# Substitutions in a minibinder against an IrrE N-terminal-like domain

The target is an IrrE N-terminal-like domain-containing protein from Bacillota.

Target sequence: MNQLAIRKSNLMKKRYFIDSFPIPLWQIEQAIIDQGFDIIISAKLCKSCVIKNRIFLPNTYDSISRVLLAHELGHILCHNCDIHRLDKVTRDQFESQADAFSVFFLIPIRRFKIDSKIYNSYELSELYGVPVEFIDSCVKKHLAN

Starting binder sequence: MNNARRKFLKFLIKEARKGKSQEEIFDLFEKKYGGEFSPEEIKAVQEFSKENYEQIAKNLAKQ

Here is the predicted structure of the unmutated complex.
Amino acid sequence: MNQLAIRKSNLMKKRYFIDSFPIPLWQIEQAIIDQGFDIIISAKLCKSCVIKNRIFLPNTYDSISRVLLAHELGHILCHNCDIHRLDKVTRDQFESQADAFSVFFLIPIRRFKIDSKIYNSYELSELYGVPVEFIDSCVKKHLAN
Amino acid sequence: MNNARRKFLKFLIKEARKGKSQEEIFDLFEKKYGGEFSPEEIKAVQEFSKENYEQIAKNLAKQ
């Protein structure tokens, strides 16, 4: 359990009055912009990347964009450094930390404990506006009951 | 999401914090940046603005 990622997630939800799910993309974008980063859409990309203070995103579905933006916000808030210059062990730890942030930020934990008893992964995906793959792998890894 | 809407969102947040209306903000954006984008992109920005301004403005007022 990554306590820094949890603290940063809760801080952002409180600061930006994030109280609905799926979280509107503009709220995640606002948080990133306020951290001094620009967001640029590039049709040439299959995944996100960061160069200096610019986040480059693929042109893709809102559900995928939500996870990509939250993941990059996690990097900004939790370690704010160029992870490509780190050794593999540290890079893997920081990626796991950014993943943890994205889960705690995008998923309403109290609601998830109830909803996961009622809804399958596809239904949870629609409810929270994130890909099924995010539910099945990332969320389950970080929210293991 | 496209780059016109992304640039518009940054502009919208800034100008809405100053108290400008949805129509004022869209008109200013189009005047200043409209030449940088296609008509289809500007139309998408207008639709985004109309659909989302009230929610955004309410939320910004809380911040």

All structures and binding outcomes here are computed predictions, not laboratory measurements.

## Step 1: R5I+R6I+R17Y+Q63S

In the binder's helix 1, Arg5 has no steady partner, Arg6 lies against target Ile39, and Arg17 forms a salt bridge with target Asp34. The binder's terminal Gln63 touches target Tyr16 and Phe17 and hydrogen-bonds to Gln30.

Swapping in these residues is predicted to give a much weaker binder than the incumbent, the best design so far. No reliable complex emerges. Losing the Arg17 charge pair may contribute, but the four effects cannot be separated.

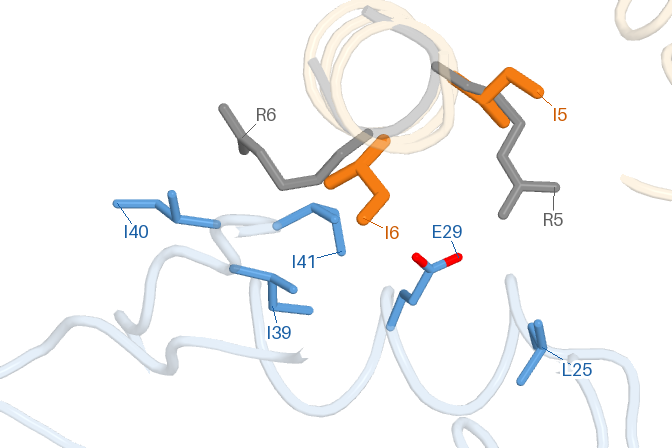
R6I and R5I overlaid on the earlier pose near target Glu29, Ile39 and Ile41, with old side chains gray, new ones orange and target residues blue. In every panel, a dashed line is a polar contact in that particular model; some don't hold up in repeat predictions, and the text doesn't count them.

## Step 2: N3F+Q55V+I56P+Q63I

Binder Asn3, in helix 1, hydrogen-bonds to the backbone of target Ile41. Gln55 and Ile56, in helix 3, rest on target Trp26, and Gln63 is again replaced.

The predicted hold is far looser, and the binder's placement becomes uncertain. Proline may disrupt helix 3, while Phe3 and Ile63 cannot make side-chain hydrogen bonds.

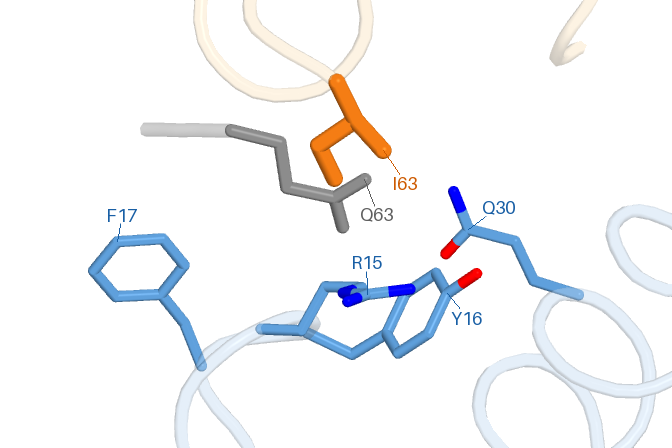
Q63I overlaid on the earlier pose near target Tyr16, Phe17 and Gln30.

## Step 3: P39K

Binder Pro39, in helix 3, makes no lasting contact with the target.

The variant is expected to bind on a par with the incumbent, which stays. Lys39 finds no partner either, probably explaining the tolerance.

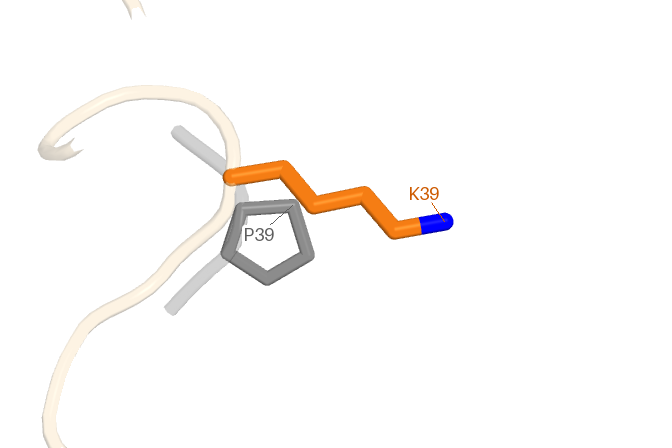
P39K, with no target residue close enough to draw.

## Step 4: M1H+N2M+R6I+K10Y

At the binder's N-terminus, Met1 grazes target Asn59 and Asn2 grazes target Ile41. In helix 1, Arg6 meets target Ile39, while Lys10 lies on target Ile33 and pairs with Asp38.

This combination should give a far weaker binder, according to the prediction, which finds no dependable pose. Tyrosine cannot preserve the Lys10 salt bridge, one of several possible causes.

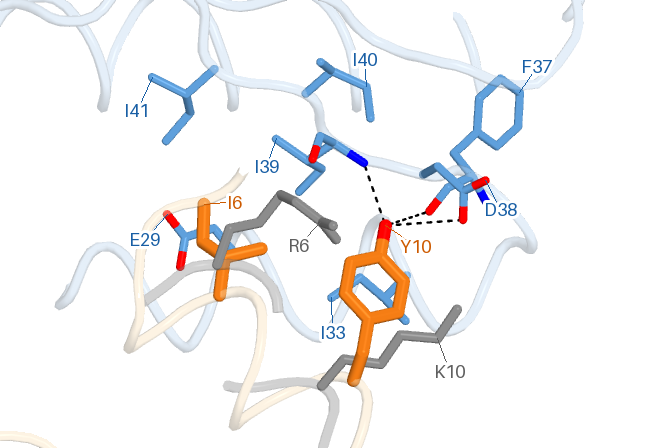
R6I and K10Y near target Ile33, Asp38 and Ile39.

## Step 5: N59E

Binder Asn59, in helix 3, touches target Trp26 and hydrogen-bonds to the backbone of target Tyr16 and Phe17.

N59E greatly loosens the modelled hold, leaving no trustworthy pose. Glutamate is longer, charged and unable to donate a side-chain hydrogen bond, so it probably suits this backbone site poorly.

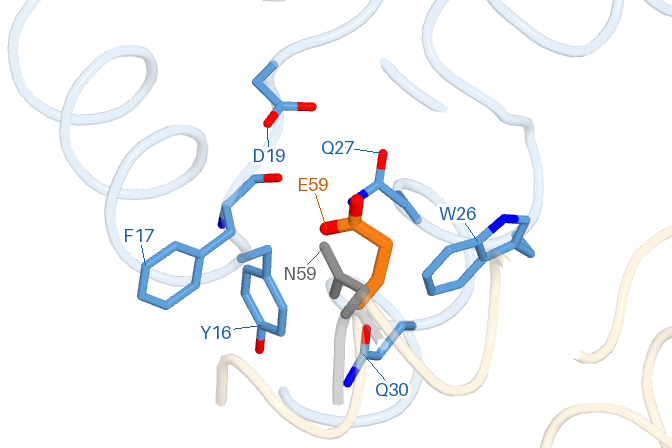
N59E overlaid on the earlier pose near target Tyr16, Phe17 and Trp26.

## Step 6: K10E

Binder Lys10 lays its hydrocarbon stem on target Ile33 and offers its positive tip to Asp38.

Predicted binding is far looser than the incumbent's, with no settled complex. Reversing the charge likely turns attraction to target Asp38 into repulsion.

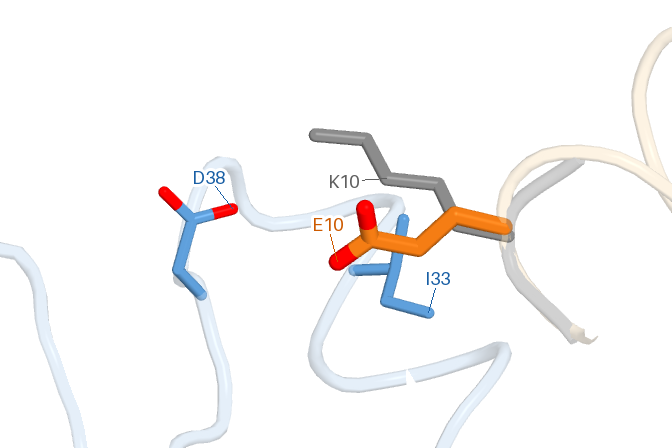
K10E overlaid on the earlier pose beside target Ile33 and Asp38.

## Step 7: M1I+R5M+L9H+R17Y

Binder Met1 and Arg5 engage the target little. In helix 1, Leu9 sits against target Trp26 and Glu29, and Arg17 pairs with target Asp34.

These substitutions are expected to weaken the binder greatly, and its position is unresolved. Polar histidine may fit the leucine's site badly, and the Arg17 charge is again removed.

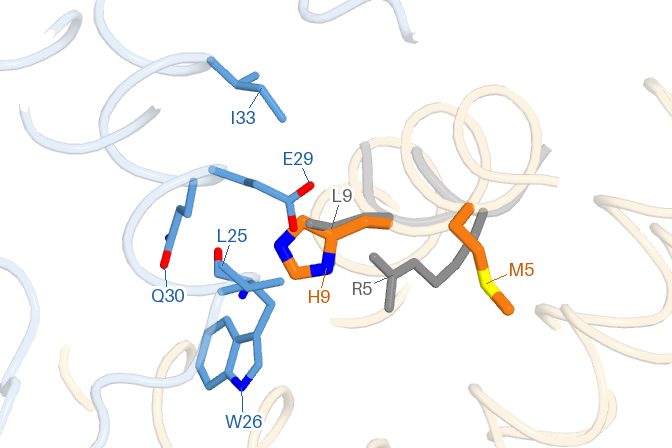
L9H and R5M overlaid on the earlier pose near target Trp26, Glu29 and Ile33.

## Step 8: Q55E

Binder Gln55, in helix 3, leans on the ring of target Trp26.

Q55E leaves the predicted hold about as it was, and the incumbent stays. Glu55 keeps the contact, which seems to depend on the shape the two residues share rather than on charge.

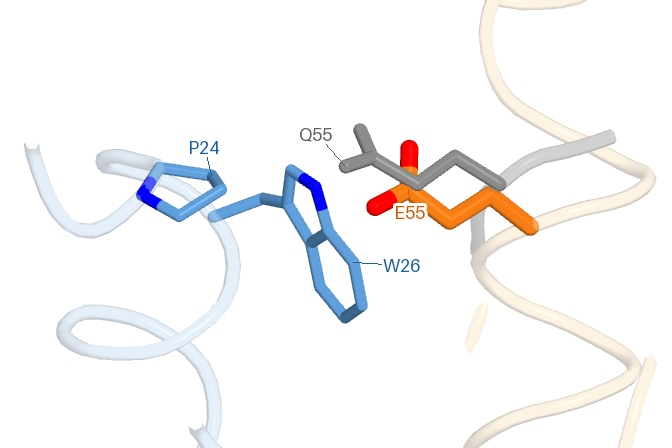
Q55E near target Pro24 and Trp26.

## Step 9: K62A

Binder Lys62, at the end of helix 3, rests against target Phe17.

The variant is predicted to bind more tightly and becomes the incumbent. Ala62 still touches target Phe17, but the interface shifts. Binder Leu9 and Ile13 gain contact with target Ile33, and binder Phe48 with target Trp26. Binder Arg6 leaves target Ile39, and the hydrogen bonds to the target's Ile41 and Tyr16 backbone disappear. The added hydrophobic packing may outweigh these losses, though the contacts do not explain why alanine causes the shift.

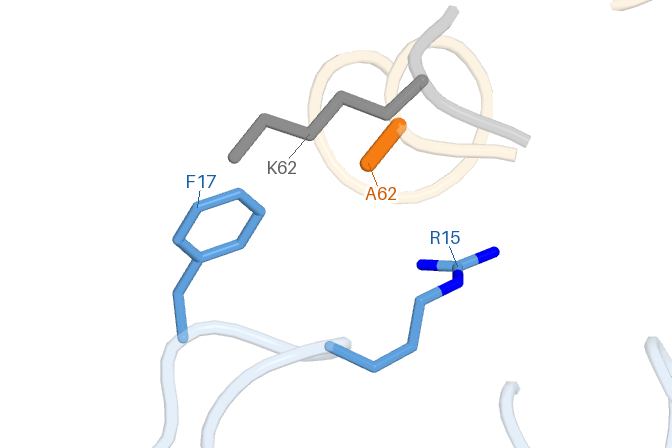
K62A near target Arg15 and Phe17, with the old binder laid onto the new pose.

## Step 10: N3I+K10W+N59M+Q63Y

In the shifted interface, binder Asn3 touches target Ile41 and binder Lys10 pairs with target Asp38. Binder Asn59 hydrogen-bonds with target Arg15 and Gln30, and binder Gln63 with target Asp34.

Swapping in these four gives a much weaker binder in the prediction, without a credible pose. Replacing so many polar groups with greasy or bulky ones probably leaves their target partners unsatisfied.

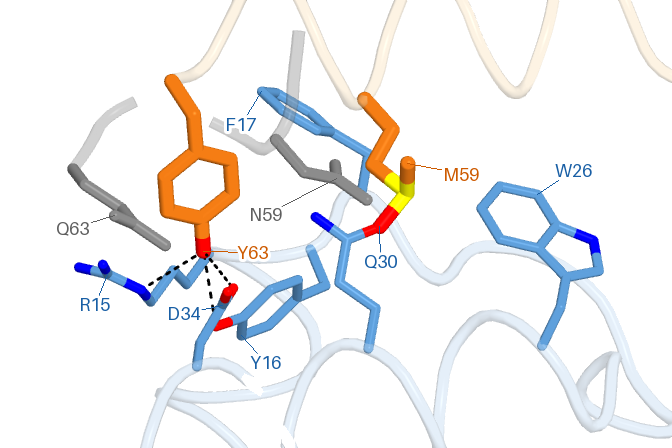
N59M and Q63Y near target Arg15, Tyr16, Gln30 and Asp34.

## Step 11: L9I

Binder Leu9, in helix 1, now fits among target Trp26, Glu29 and Ile33.

L9I makes the computed hold far looser. Ile9 retains target Trp26 and Ile33 but trades Glu29 for Gln30. Binder Arg6 regains target Ile39, while binder Ile13 loses target Gln30 and the Arg17 salt bridge to target Asp34 breaks. Isoleucine branches closer to the backbone than leucine, which may reseat the helix.

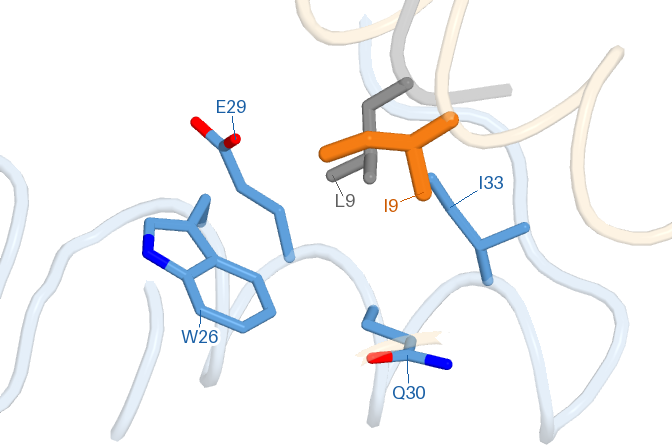
L9I among target Trp26, Glu29, Gln30 and Ile33.

## Step 12: R6N+Q55E+A62R

Binder Arg6, in helix 1, now touches target Ile41 and pairs with Glu29. In helix 3, Gln55 meets target Trp26 and Ala62 meets target Phe17.

Expected binding is tighter, and this variant becomes the incumbent. Asn6 hydrogen-bonds to the backbone of target Ile39. Glu55 stays on target Trp26, and Arg62 keeps target Phe17 while adding a salt bridge to Asp19.

Binder Asn3 and Asn59 recover their hydrogen bonds to target Ile41 and Tyr16, and binder Met1 reaches target Ile41. Binder Ile13 loses target Ile33, and binder Phe48 and Asn52 draw away from target Trp26. Better bonding along the target's strand may help, but no substitution can claim the gain alone.

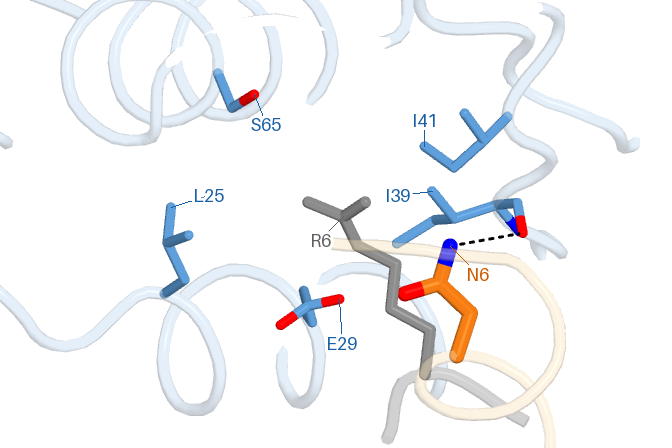
R6N near target Glu29, Ile39 and Ile41.

## Step 13: N6M+L9R+R17N+E55W

In the binder's helix 1, Asn6 bonds to target Ile39, Leu9 sits between target Trp26 and Ile33, and Arg17 pairs with target Asp34. In helix 3, Glu55 touches target Trp26.

The result is predicted to be a far weaker binder, with no clear docking position. Removing two polar links while placing a charge in a largely hydrophobic site is a plausible cause.

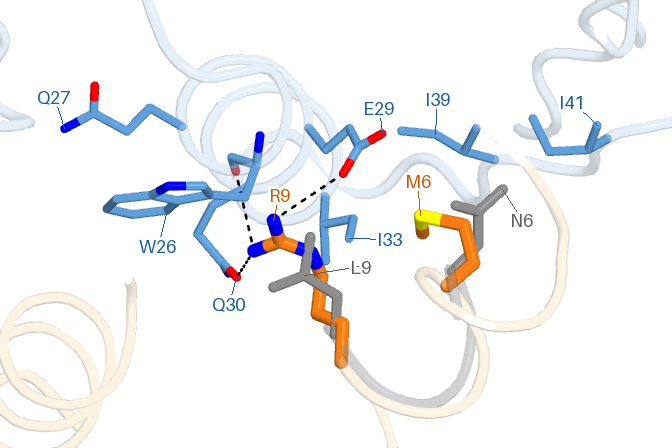
L9R and N6M near target Trp26, Ile33 and Ile39.

## Step 14: M1E+N6D+I56K+L60D

Binder Met1 lies on target Ile41, and Asn6 bonds to target Ile39. In helix 3, Ile56 covers target Trp26 and Leu60 brushes target Gln30.

The modelled hold loosens sharply, and no convincing complex forms. Three hydrophobic residues become charged, probably making them costly to bury, and aspartate lacks asparagine's hydrogen-bond donor.

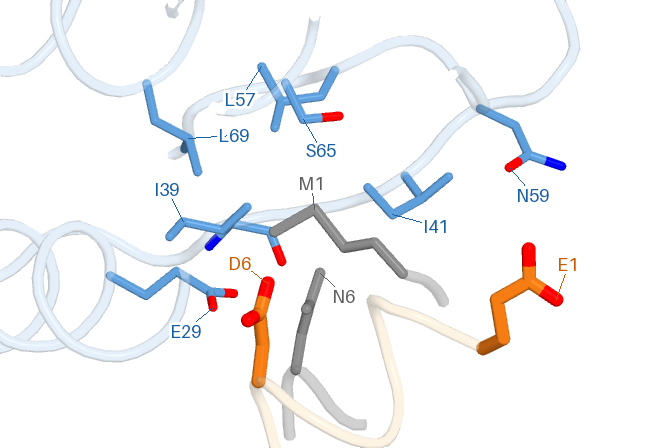
M1E and N6D overlaid on the earlier pose near target Ile39, Ile41 and Leu57.

## Step 15: N3S+L9A+Q63M

Binder Asn3 bonds to target Ile41, and Leu9 fills the space by target Trp26 and Ile33. The terminal Gln63 again touches target Tyr16 and Phe17 and bonds to Gln30.

Predicted binding falls far below the incumbent's, and the pose is uncertain. Alanine may leave a cavity, while serine and methionine may fail to keep the hydrogen bonds.

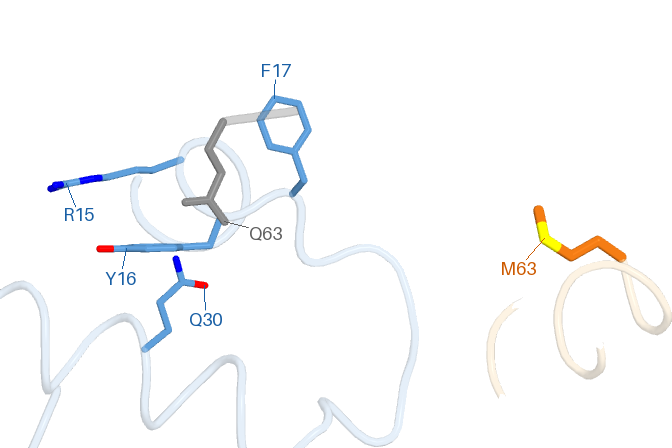
Q63M overlaid on the earlier pose near target Tyr16, Phe17 and Gln30.

## Step 16: N52E

Binder Asn52, in helix 3, makes only glancing contact with target Trp26.

Swapping in glutamate is expected to give a much weaker binder, with no reliable placement. So slight a contact does not explain the loss, although a new charge near binder Glu55 may be unfavorable.

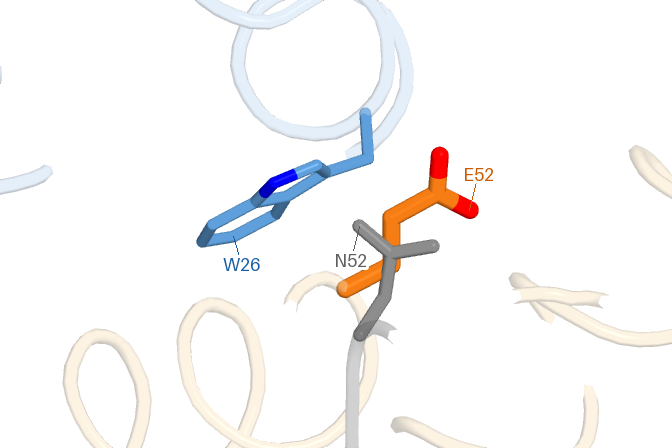
N52E overlaid on the earlier pose beside target Trp26.

## Step 17: R62K

Binder Arg62, at the end of helix 3, touches target Phe17 and pairs with Asp19.

R62K leaves the computed hold essentially unchanged, so the incumbent keeps arginine. Lys62 retains target Phe17 but loses the salt bridge, suggesting that this bridge added little in step 12.

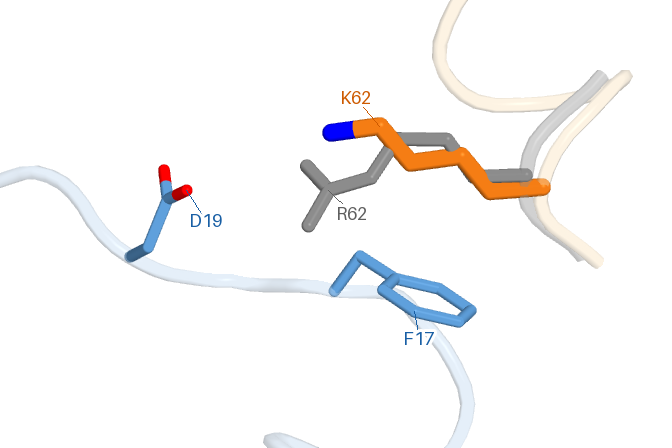
R62K beside target Phe17 and Asp19.

## Step 18: I13K+L60E+R62K

Binder Ile13, in helix 1, rests on target Gln30, which Leu60 skims from helix 3. Binder Arg62 contacts target Phe17 and Asp19.

The variant is predicted to bind far more loosely and has no well-defined pose. Since R62K alone is neutral, the likelier cause is replacing one or both hydrophobic residues near target Gln30 with charges.

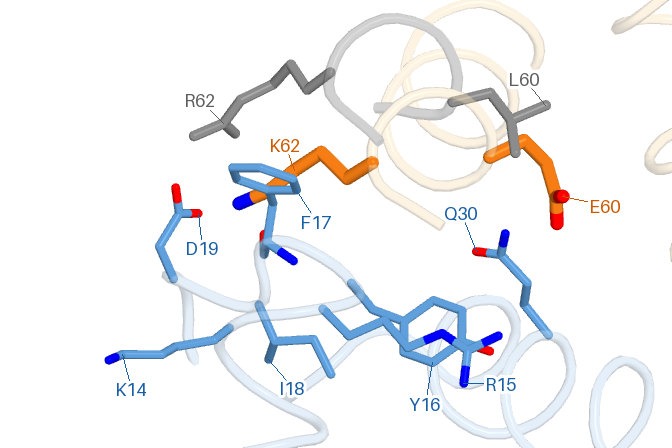
R62K and L60E overlaid on the earlier pose near target Phe17, Asp19 and Gln30.

## Step 19: I13L+E24Q+K50R+Y53F

Binder Ile13 contacts target Gln30. Binder Glu24, in helix 2, and Lys50 and Tyr53, in helix 3, have no steady target partners.

These substitutions give a stronger predicted binder, which becomes the incumbent. Leu13 keeps target Gln30, and the other three remain without steady contacts. Binder Met1 gains target Leu25, while binder Asn59 loses its bond to target Phe17. These small shifts do not clearly explain the gain, and no single substitution is isolated.

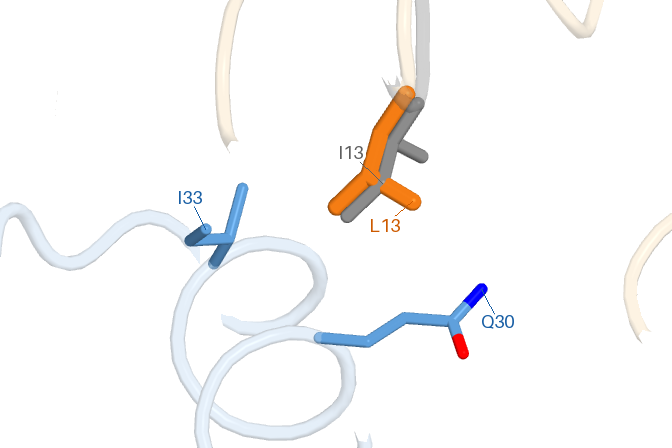
I13L near target Gln30 and Ile33.

## What the predictions favor

The best design overall carries R6N+I13L+E24Q+K50R+Y53F+Q55E+K62R. It has a confidently modelled interface and is predicted to bind far better than the start.

Final binder sequence: MNNARNKFLKFLLKEARKGKSQEQIFDLFEKKYGGEFSPEEIKAVQEFSRENFEEIAKNLARQ

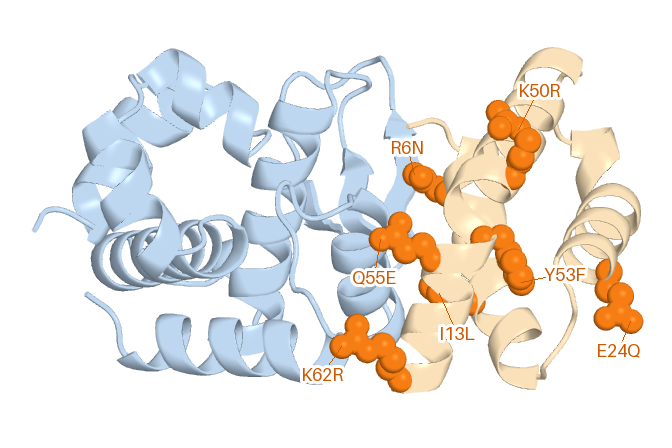
The final complex, with the target pale blue, the binder pale orange and side chains that differ from the start shown as orange spheres.

The predictions favor hydrophobic cover for the target helix bearing Trp26, Gln30 and Ile33, supplied by binder Leu9, Leu13 and Ile56. Shape matters at position 9, where even isoleucine fares badly. Binder Met1 adds nonpolar contact with target Leu25, Ile41, Leu57 and Leu69.

They also favor amides at the target's exposed polar groups. Binder Asn3, Asn6 and Asn59 bond to the backbone of target Ile41, Ile39 and Tyr16, respectively, and binder Gln63 bonds to target Gln30. Positive charges on helix 1 complete the interface, with binder Arg5, Lys10 and Arg17 meeting target Glu29, Asp38 and Asp34. Of these amides and charges, only Asn59 and Lys10 are tested by single substitutions.

Binder positions 39, 55 and 62 tolerate the alternatives tried singly. The predictions argue against glutamate at binder positions 10, 52 and 59 and, less directly, against proline at 56 or charges in place of the interface's hydrophobic residues.